Sequence changes in a nanobody designed against a MazF family transcriptional regulator

The target is a MazF family transcriptional regulator, or possibly one domain of it: MNFMQISYKQGDIIFVPYPYTDLTQTKKRPVIIISKNQINKENYIVAKITSVIRNDEFSFVLHEKDLDTKLNKPSEVRTNEIFTIHKTLVIKKFARLTKSVLKELTTKIQDNISTE

Starting nanobody, numbered sequentially along the chain: QVQLVEYGGGSVQAGGYLRLSCVASGSISRFFYMGWYRQAPGKERELVASIYGPSYTNYADSVKGRFTISRDNAKNTVYLQMNSLKPEDTAVYYCAAATPDDLSYFYWGQGTQVTVSS

Backbone model:
């Protein structure tokens, strides 16, 4: 089913509604589109972005030079927190990763799930 | 199983108003997201208005200031108040909903026709 909607692209950082465990925290959350443009029909595959910097093996820390827009807070992509969303859930686009950083991010995610 | 049924469609002259409702029933404990979509002949389906969480809302630019979405969680019902209707609002209006644990899968109603004549 096709939707009359702005088509967002791989590497776009978007805001989406996000249900927290207790459902009293219904704030929007930044996520990054990691799925290829050709496979984005009704859904996007996204990775969670958080301002809680853990610096663990799943952290992909974002710097101002990595984006086309200034960050309000230090942020990281959680390379192990991947989910799908319906494309019409996107509230707005916030930023876009540079091409080189997007490649680094997607390589990191692939490494997390490649065959051992 | 989950069913969504839309009510309140019909024909109205430009400048008029309609109120749509969508009643959800079935074996689902709650929806996180509920929305109204519309599809005109020969066009793609588009988001009109959505409501998520306790009362956060989002609107298409073409309806801001004219349409209002609301919900009654006790009745599992979402509403769309449509004011200052224009011929370009003519479409089949669909209710959609998603549970908090799968935001990629929508339950859909069968739709209700809204026709706005000049």
């Amino acid at each position: 089913m096709n939707f009359m909607q702005i088509s967002y692209k791989q590497g776009d950082i978007i805001f989406v509604p996000y249900p927290y465990t207790d459902l009293t925290q219904t704030k929007k959350r930044p996520v990054i589109i990691i799925s290829k443009n050709q496979i984005n029909k009704e859904n996007y595959i996204v990775a969670k972005i958080t301002s809680v910097i853990r610096n663990d093996e799943f952290s992909f820390v974002l710097h101002e030079k990595d984006l086309d827009t200034k960050l309000n807070k230090p942020s990281e992509v959680r390379t192990n927190e991947i989910f799908t969303i319906h494309k019409t859930l996107v509230i707005k686009k916030f930023a876009r990763l540079t091409k080189s950083v997007l490649k680094e991010l997607t390589t990191k995610i692939q490494d997390n799930i490649s065959t051992e | 199983q989950v069913q969504l049924v839309e009510y309140g469609g019909g024909s109205v002259q430009a400048g008029g108003y309609l109120r749509l409702s969508c009643v959800a029933s079935g074996s689902i404990s709650r929806f996180f997201y509920m929305g109204w979509y519309r599809q005109a002949p020969g066009k793609e389906r588009e988001l009109v208005a959505s409501i998520y969480g306790p009362s956060y809302t989002n609107y298409a630019d073409s309806v801001k200031g004219r349409f209002t979405i609301s919900r009654d969680n006790a009745k599992n019902t979402v509403y769309l108040q449509m004011n200052s209707l224009k011929p370009e609002d003519t479409a089949v209006y669909y209710c959609a909903a998603a549970t908090p644990d799968d935001l990629s899968y929508f339950y859909w109603g069968q739709g209700t026709q809204v026709t706005v004549s000049s």

All structures here are predicted, and every binding outcome is computed from their interfaces rather than measured.

Round 1 makes Y56->F in CDR2 of the binder, where the tyrosine rests against target T26. Carrying this change, the nanobody probably binds more weakly than its parent, the starting design, which is retained. F56 touches target T26 and K27. Among other shifts, binder F32 loses target T26 and binder R45 loses target M1, so the cost may lie beyond the missing hydroxyl itself.

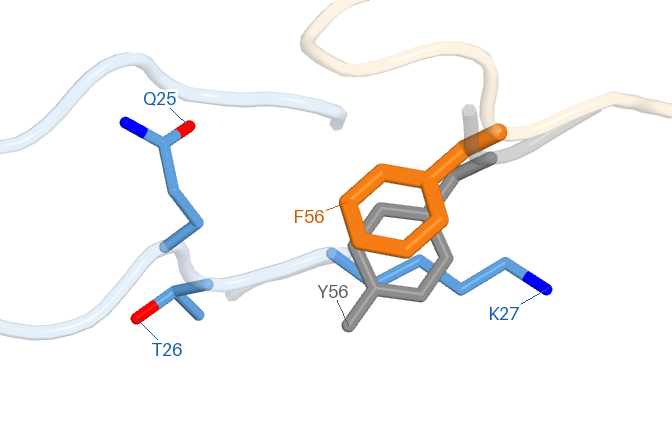
Y56->F beside target Q25, T26 and K27, with the old side chain gray, the new one orange and target residues blue. Here and below, any dashes link polar atoms that lie close in one sampled model; the discussion ignores those that don't recur across predictions.

Round 2 makes D102->N in CDR3, where the aspartate has no stable target contact. The resulting complex is likely tighter than with the parent, and this variant becomes the new parent. N102 has no stable partner either, so contacts do not explain the gain; removing a negative charge may help indirectly.

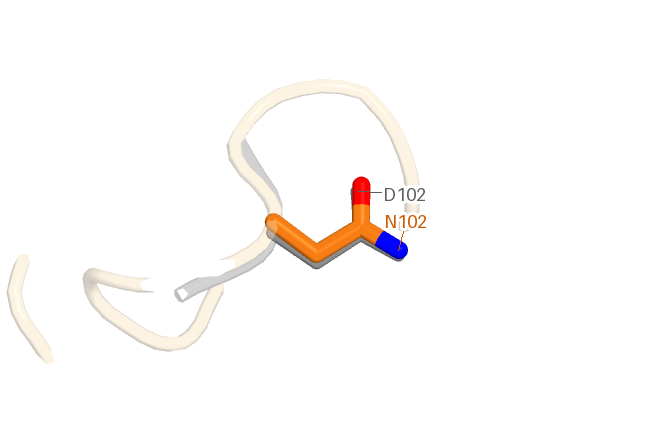
D102->N, with no target residue near enough to be drawn.

Round 3 makes R30->S in CDR1, at an arginine with no persistent target contact in this parent. Against the parent, the prediction is much weaker binding, and R30 stays. The variant cannot be placed reliably on the target, and the contacts offer no explanation.

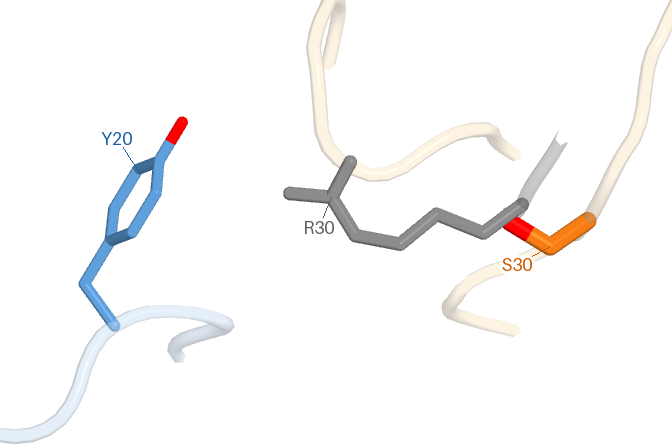
R30->S with target Y20.

Round 4 repeats Y56->F, now in a parent whose tyrosine lies against target K28 and hydrogen-bonds to it. Predicted affinity is about the same, and the parent is kept. F56 still meets target K28 without the hydrogen bond, suggesting that the hydroxyl adds little in this background.

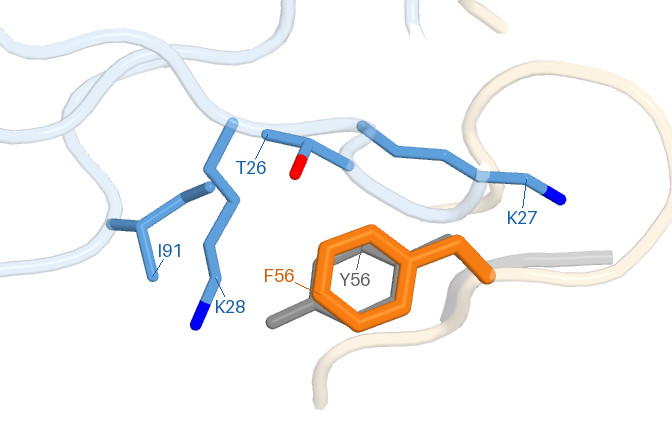
Y56->F with target T26, K27, K28 and I91.

Round 5 makes F32->L in CDR1, where the ring covers target P17, Y18 and P19. The change is predicted to hurt binding severely and is dropped. No dependable bound arrangement emerges. Proline rings stack well on aromatic faces, which leucine lacks, so hydrophobicity alone is probably insufficient here.

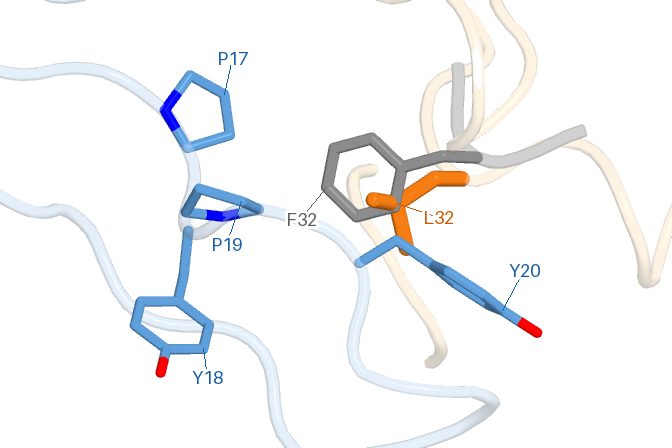
F32->L with target P17, Y18, P19 and Y20.

Round 6 makes Y52->N in CDR2, replacing a ring that contacts target P17 and T26. With this change, the nanobody is probably a far weaker binder than the parent, so Y52 remains. The variant's placement is uncertain; a short, polar amide presumably cannot cover the target proline as tyrosine does.

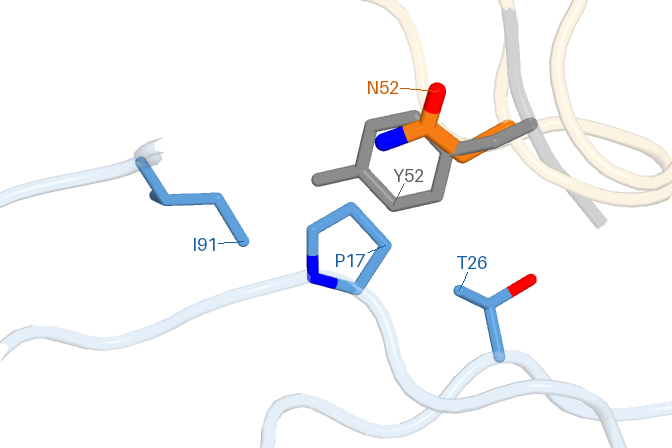
Y52->N, superimposed on the parent's pose, with target P17, T26 and I91.

Round 7 makes S104->R in CDR3. The serine sits against target N43, T84 and I85 and hydrogen-bonds to T84. The complex is likely far looser than with the parent, and the change is discarded. R104 touches only target T84, without the hydrogen bond, suggesting that a long side chain does not fit this niche.

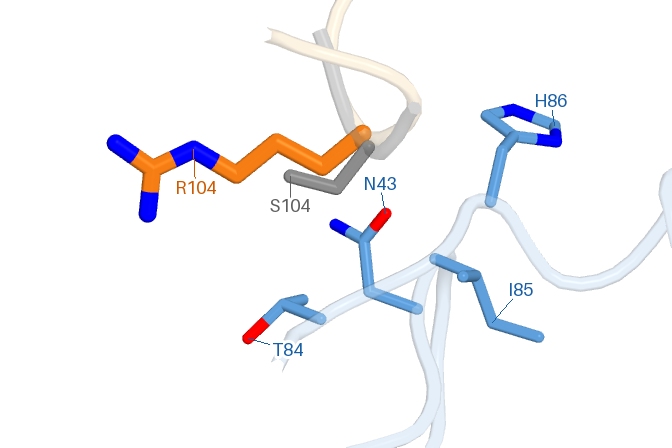
S104->R with target N43, T84, I85 and H86.

Round 8 makes Y56->L, replacing the tyrosine that contacts and hydrogen-bonds to target K28. Relative to the parent, modelled binding is much weaker, and the parent stands. No convincing complex is obtained. Since phenylalanine is tolerated in this same parent, the aromatic ring seems to matter more than the hydroxyl.

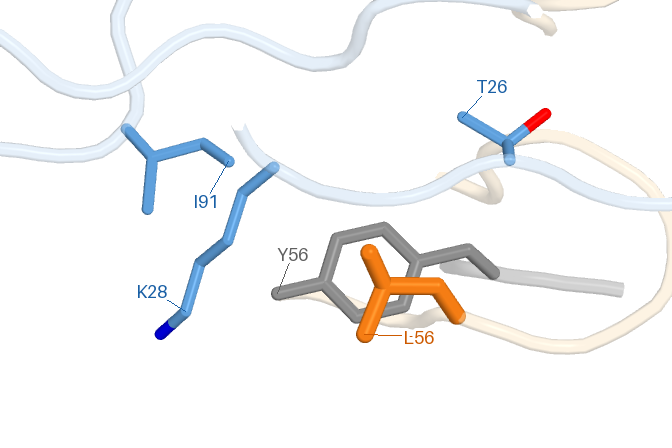
Y56->L with target T26, K28 and I91.

Round 9 makes Y33->F in CDR1, where the tyrosine leans on target L89. Predicted affinity improves over the parent, and the change is carried forward. F33 keeps that contact, and binder Y52 now reaches target L89 too. Removing the hydroxyl may let the rings gather more closely around this nonpolar side chain.

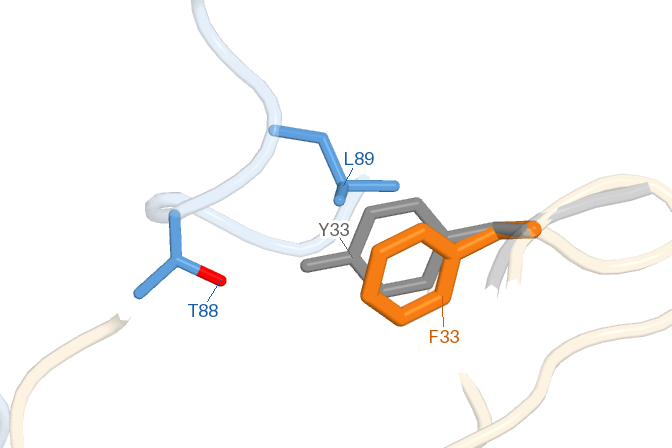
Y33->F with target T88 and L89.

Round 10 makes F32->V, at a ring now touching target P17, Y18, P19 and T26. The change is expected to hurt binding and is not kept. V32 only grazes target T21 and L23. Binder L103 gains target P19, but binder P100 loses target P19 and L23, and binder Y52 loses target L89. The ring therefore appears to support neighboring contacts as well as its own.

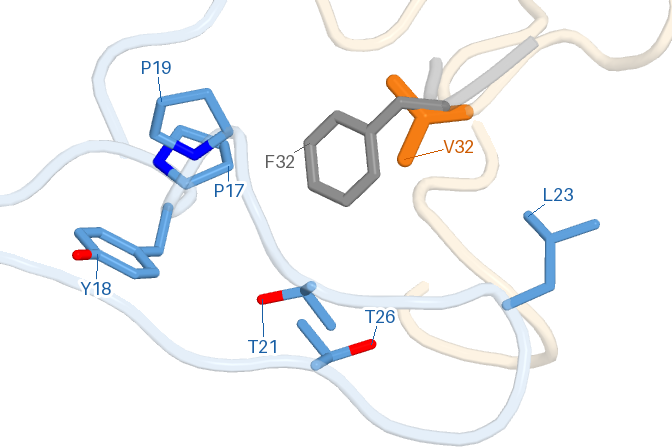
F32->V with target P17, Y18, P19, T21, L23 and T26.

Round 11 combines F32->I with G53->T in CDR2. F32 lies over target P17, Y18, P19 and T26, while G53 just brushes target L23 and T26. Carrying both, the nanobody probably binds far more weakly than the parent, and neither is adopted. Its position on the target is unresolved. Loss of the ring is a plausible cause, but crowding by threonine could also contribute.

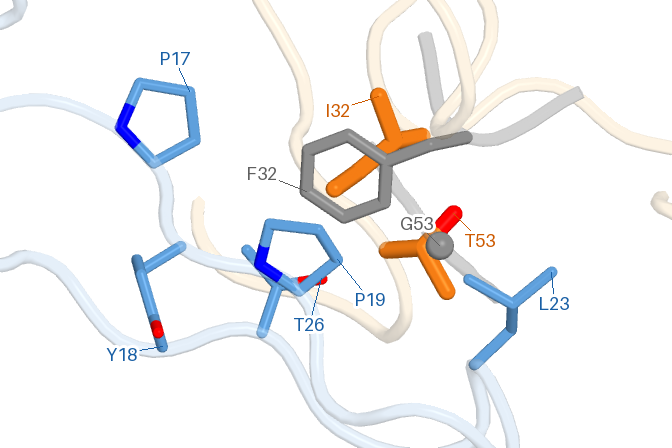
F32->I and G53->T with target P17, Y18, P19, L23 and T26.

Round 12 pairs Y56->F with N58->I in CDR2. Here Y56 contacts target T26 and I91, and N58 has no lasting target contact. The complex is likely tighter than with the parent, and both changes are carried forward. F56 touches target T26, K28 and I91, and I58 also meets I91. The added hydrophobic contact is an attractive explanation, since Y56->F alone brings no predicted gain in earlier parents, but N58->I is not tested separately.

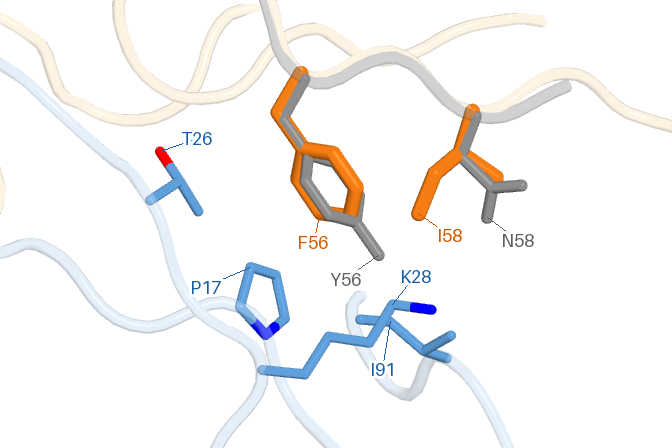
Y56->F and N58->I with target P17, T26, K28 and I91.

Round 13 makes S104->L, at the serine nestled against target N43, T84 and I85. Compared with the parent, computed binding is much weaker, and S104 stays. No trustworthy binding mode is found. Leucine is bulkier than serine and cannot supply its side-chain hydrogen bonding, so size and loss of the bond to target T84 may both matter.

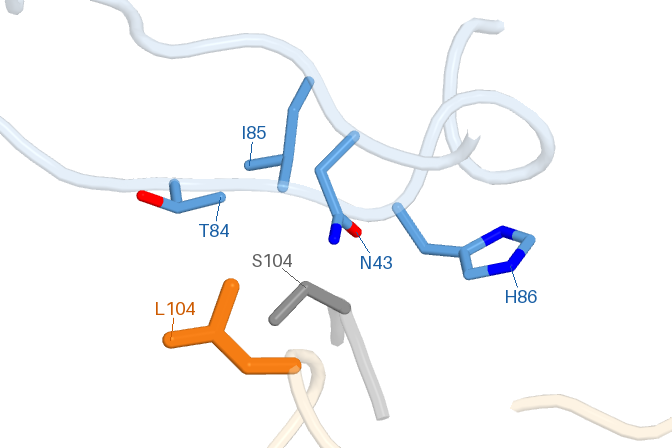
S104->L with target N43, T84, I85 and H86.

Round 14 makes L103->Y in CDR3. The leucine contacts target I85 and shares a backbone-to-backbone hydrogen bond with target H86. Predicted affinity falls sharply from that of the parent, which is retained. The variant has no well-defined placement; the larger ring may prevent the close approach that backbone pairing requires.

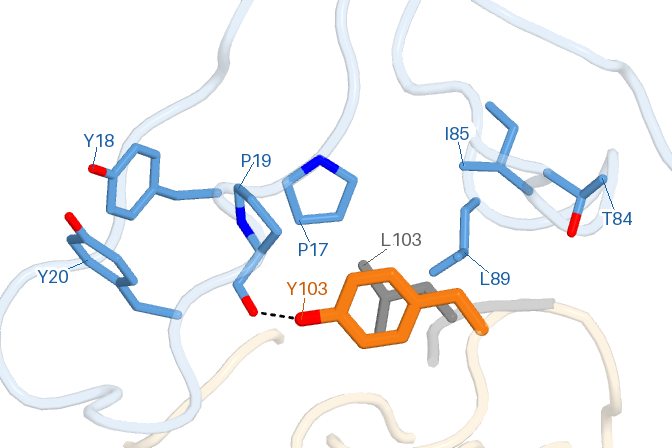
L103->Y with target residues including P17, P19, T84, I85 and L89.

Round 15 combines R30->D and F32->P. In this parent R30 touches target L23, and F32 covers target P17, Y18, P19 and T26. The pair is predicted to hurt binding greatly and is dropped. D30 has no stable partner, and P32 meets target Y20 and L23 instead. Binder Y52 gains a hydrogen bond to the target Y18 backbone but loses target L89, and binder I58 leaves target I91. Charge reversal, ring loss and proline's backbone constraint could each play a part.

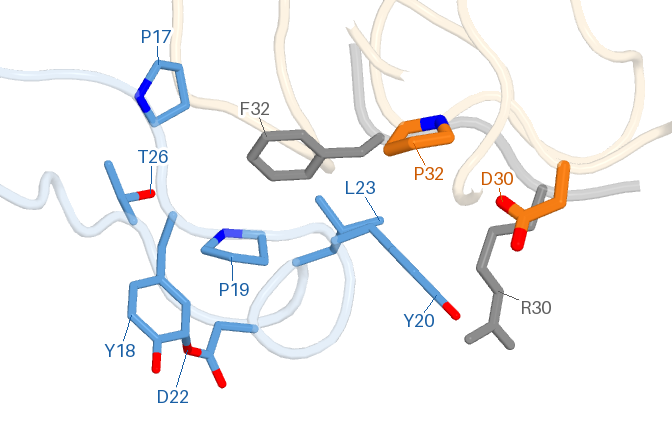
R30->D and F32->P with target residues including P17, Y18, P19, Y20 and L23.

Round 16 combines the reversion F33->Y with L103->V. F33 rests on target L89, while L103 contacts target I85 and pairs with the backbone of target H86. Bearing both, the nanobody is probably a far weaker binder than the parent, and neither is kept. The complex cannot be modelled with confidence. The reversion undoes an earlier predicted gain, and the shorter, branched valine may fit poorly, but their shares are unknown.

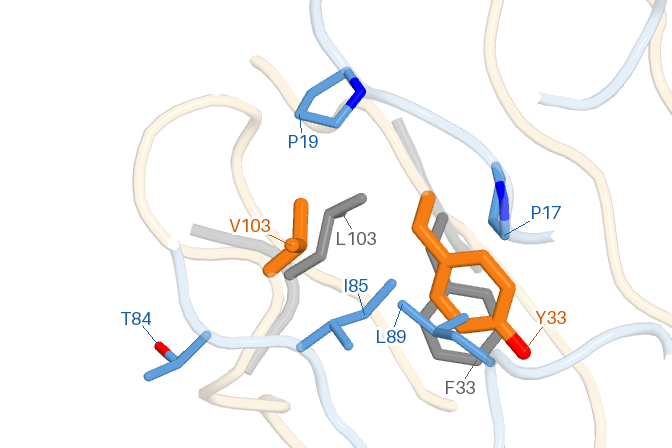
F33->Y and L103->V with target P17, P19, T84, I85 and L89.

Round 17 combines F56->Y with F106->L in CDR3. F56 touches target T26, K28 and I91, and F106 spans target H86 and L89. The complex is likely looser than with the parent, which stands. Y56 keeps the same partners, whereas L106 reaches only target H86. Reduced coverage of target L89 may be responsible, although an effect of the restored hydroxyl cannot be excluded.

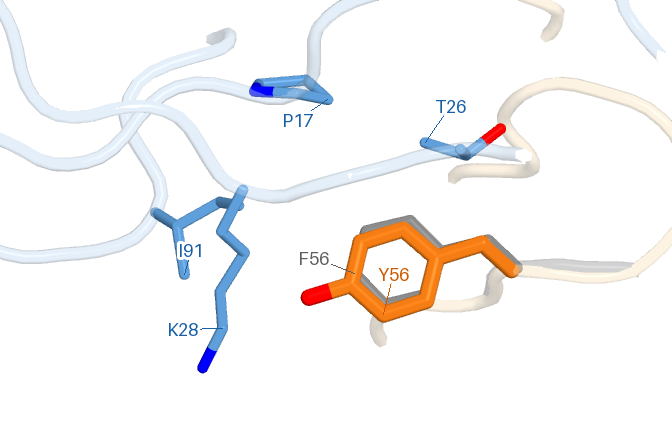
F56->Y with target P17, T26, K28 and I91.

Round 18 makes P100->G in CDR3, where the proline lies against target P19 and L23. Against the parent, expected binding is much weaker, and P100 remains. No reliable complex results. Glycine removes a nonpolar surface and probably makes the loop more flexible.

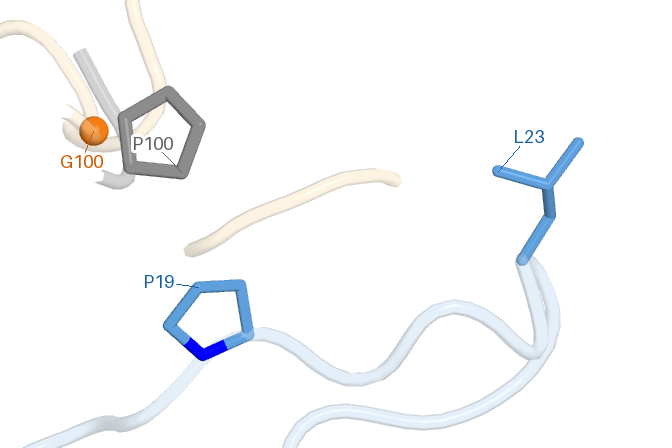
P100->G with target P19 and L23.

The best design overall comes from round 12 and carries Y33->F, Y56->F, N58->I and D102->N. It is predicted to bind far better than the starting nanobody, through a confidently modelled interface. Its sequence is: QVQLVEYGGGSVQAGGYLRLSCVASGSISRFFFMGWYRQAPGKERELVASIYGPSFTIYADSVKGRFTISRDNAKNTVYLQMNSLKPEDTAVYYCAAATPDNLSYFYWGQGTQVTVSS

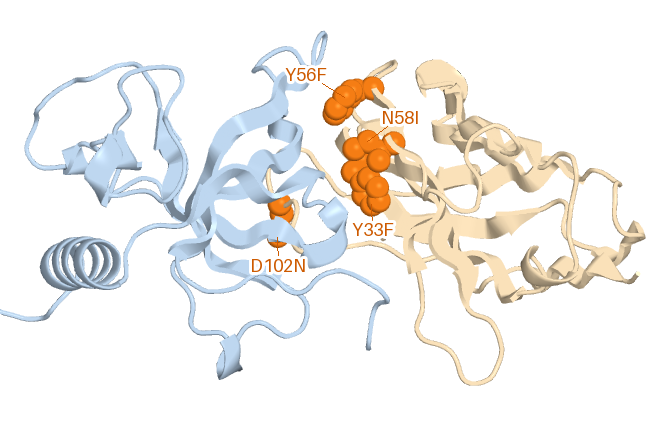
The whole final complex, with the target pale blue, the binder pale orange and side chains that differ from the start as orange spheres.

The predictions favor a binder that covers the target's prolines and nonpolar side chains with aromatic rings: F32 over target P17, Y18 and P19, Y52 against target P17 and L89, and F33 and F106 around target L89. They also favor a ring at binder position 56, best as F56 together with hydrophobic I58 beside target I91. In CDR3 they prefer P100 against target P19 and L23, neutral asparagine over aspartate at 102, L103 pairing its backbone with target H86, and small, polar S104 hydrogen-bonding to target T84. Binder R30 is preferred to serine for reasons that remain unclear.

The binder framework also takes part, with Y37 hydrogen-bonding to target T88, and E44, R45, E46 and W108 meeting the target's N-terminal residues, although no round tests these positions. The predictions argue against non-aromatic replacements at binder positions 32, 52 and 56, added bulk at 103 or 104, and glycine at 100.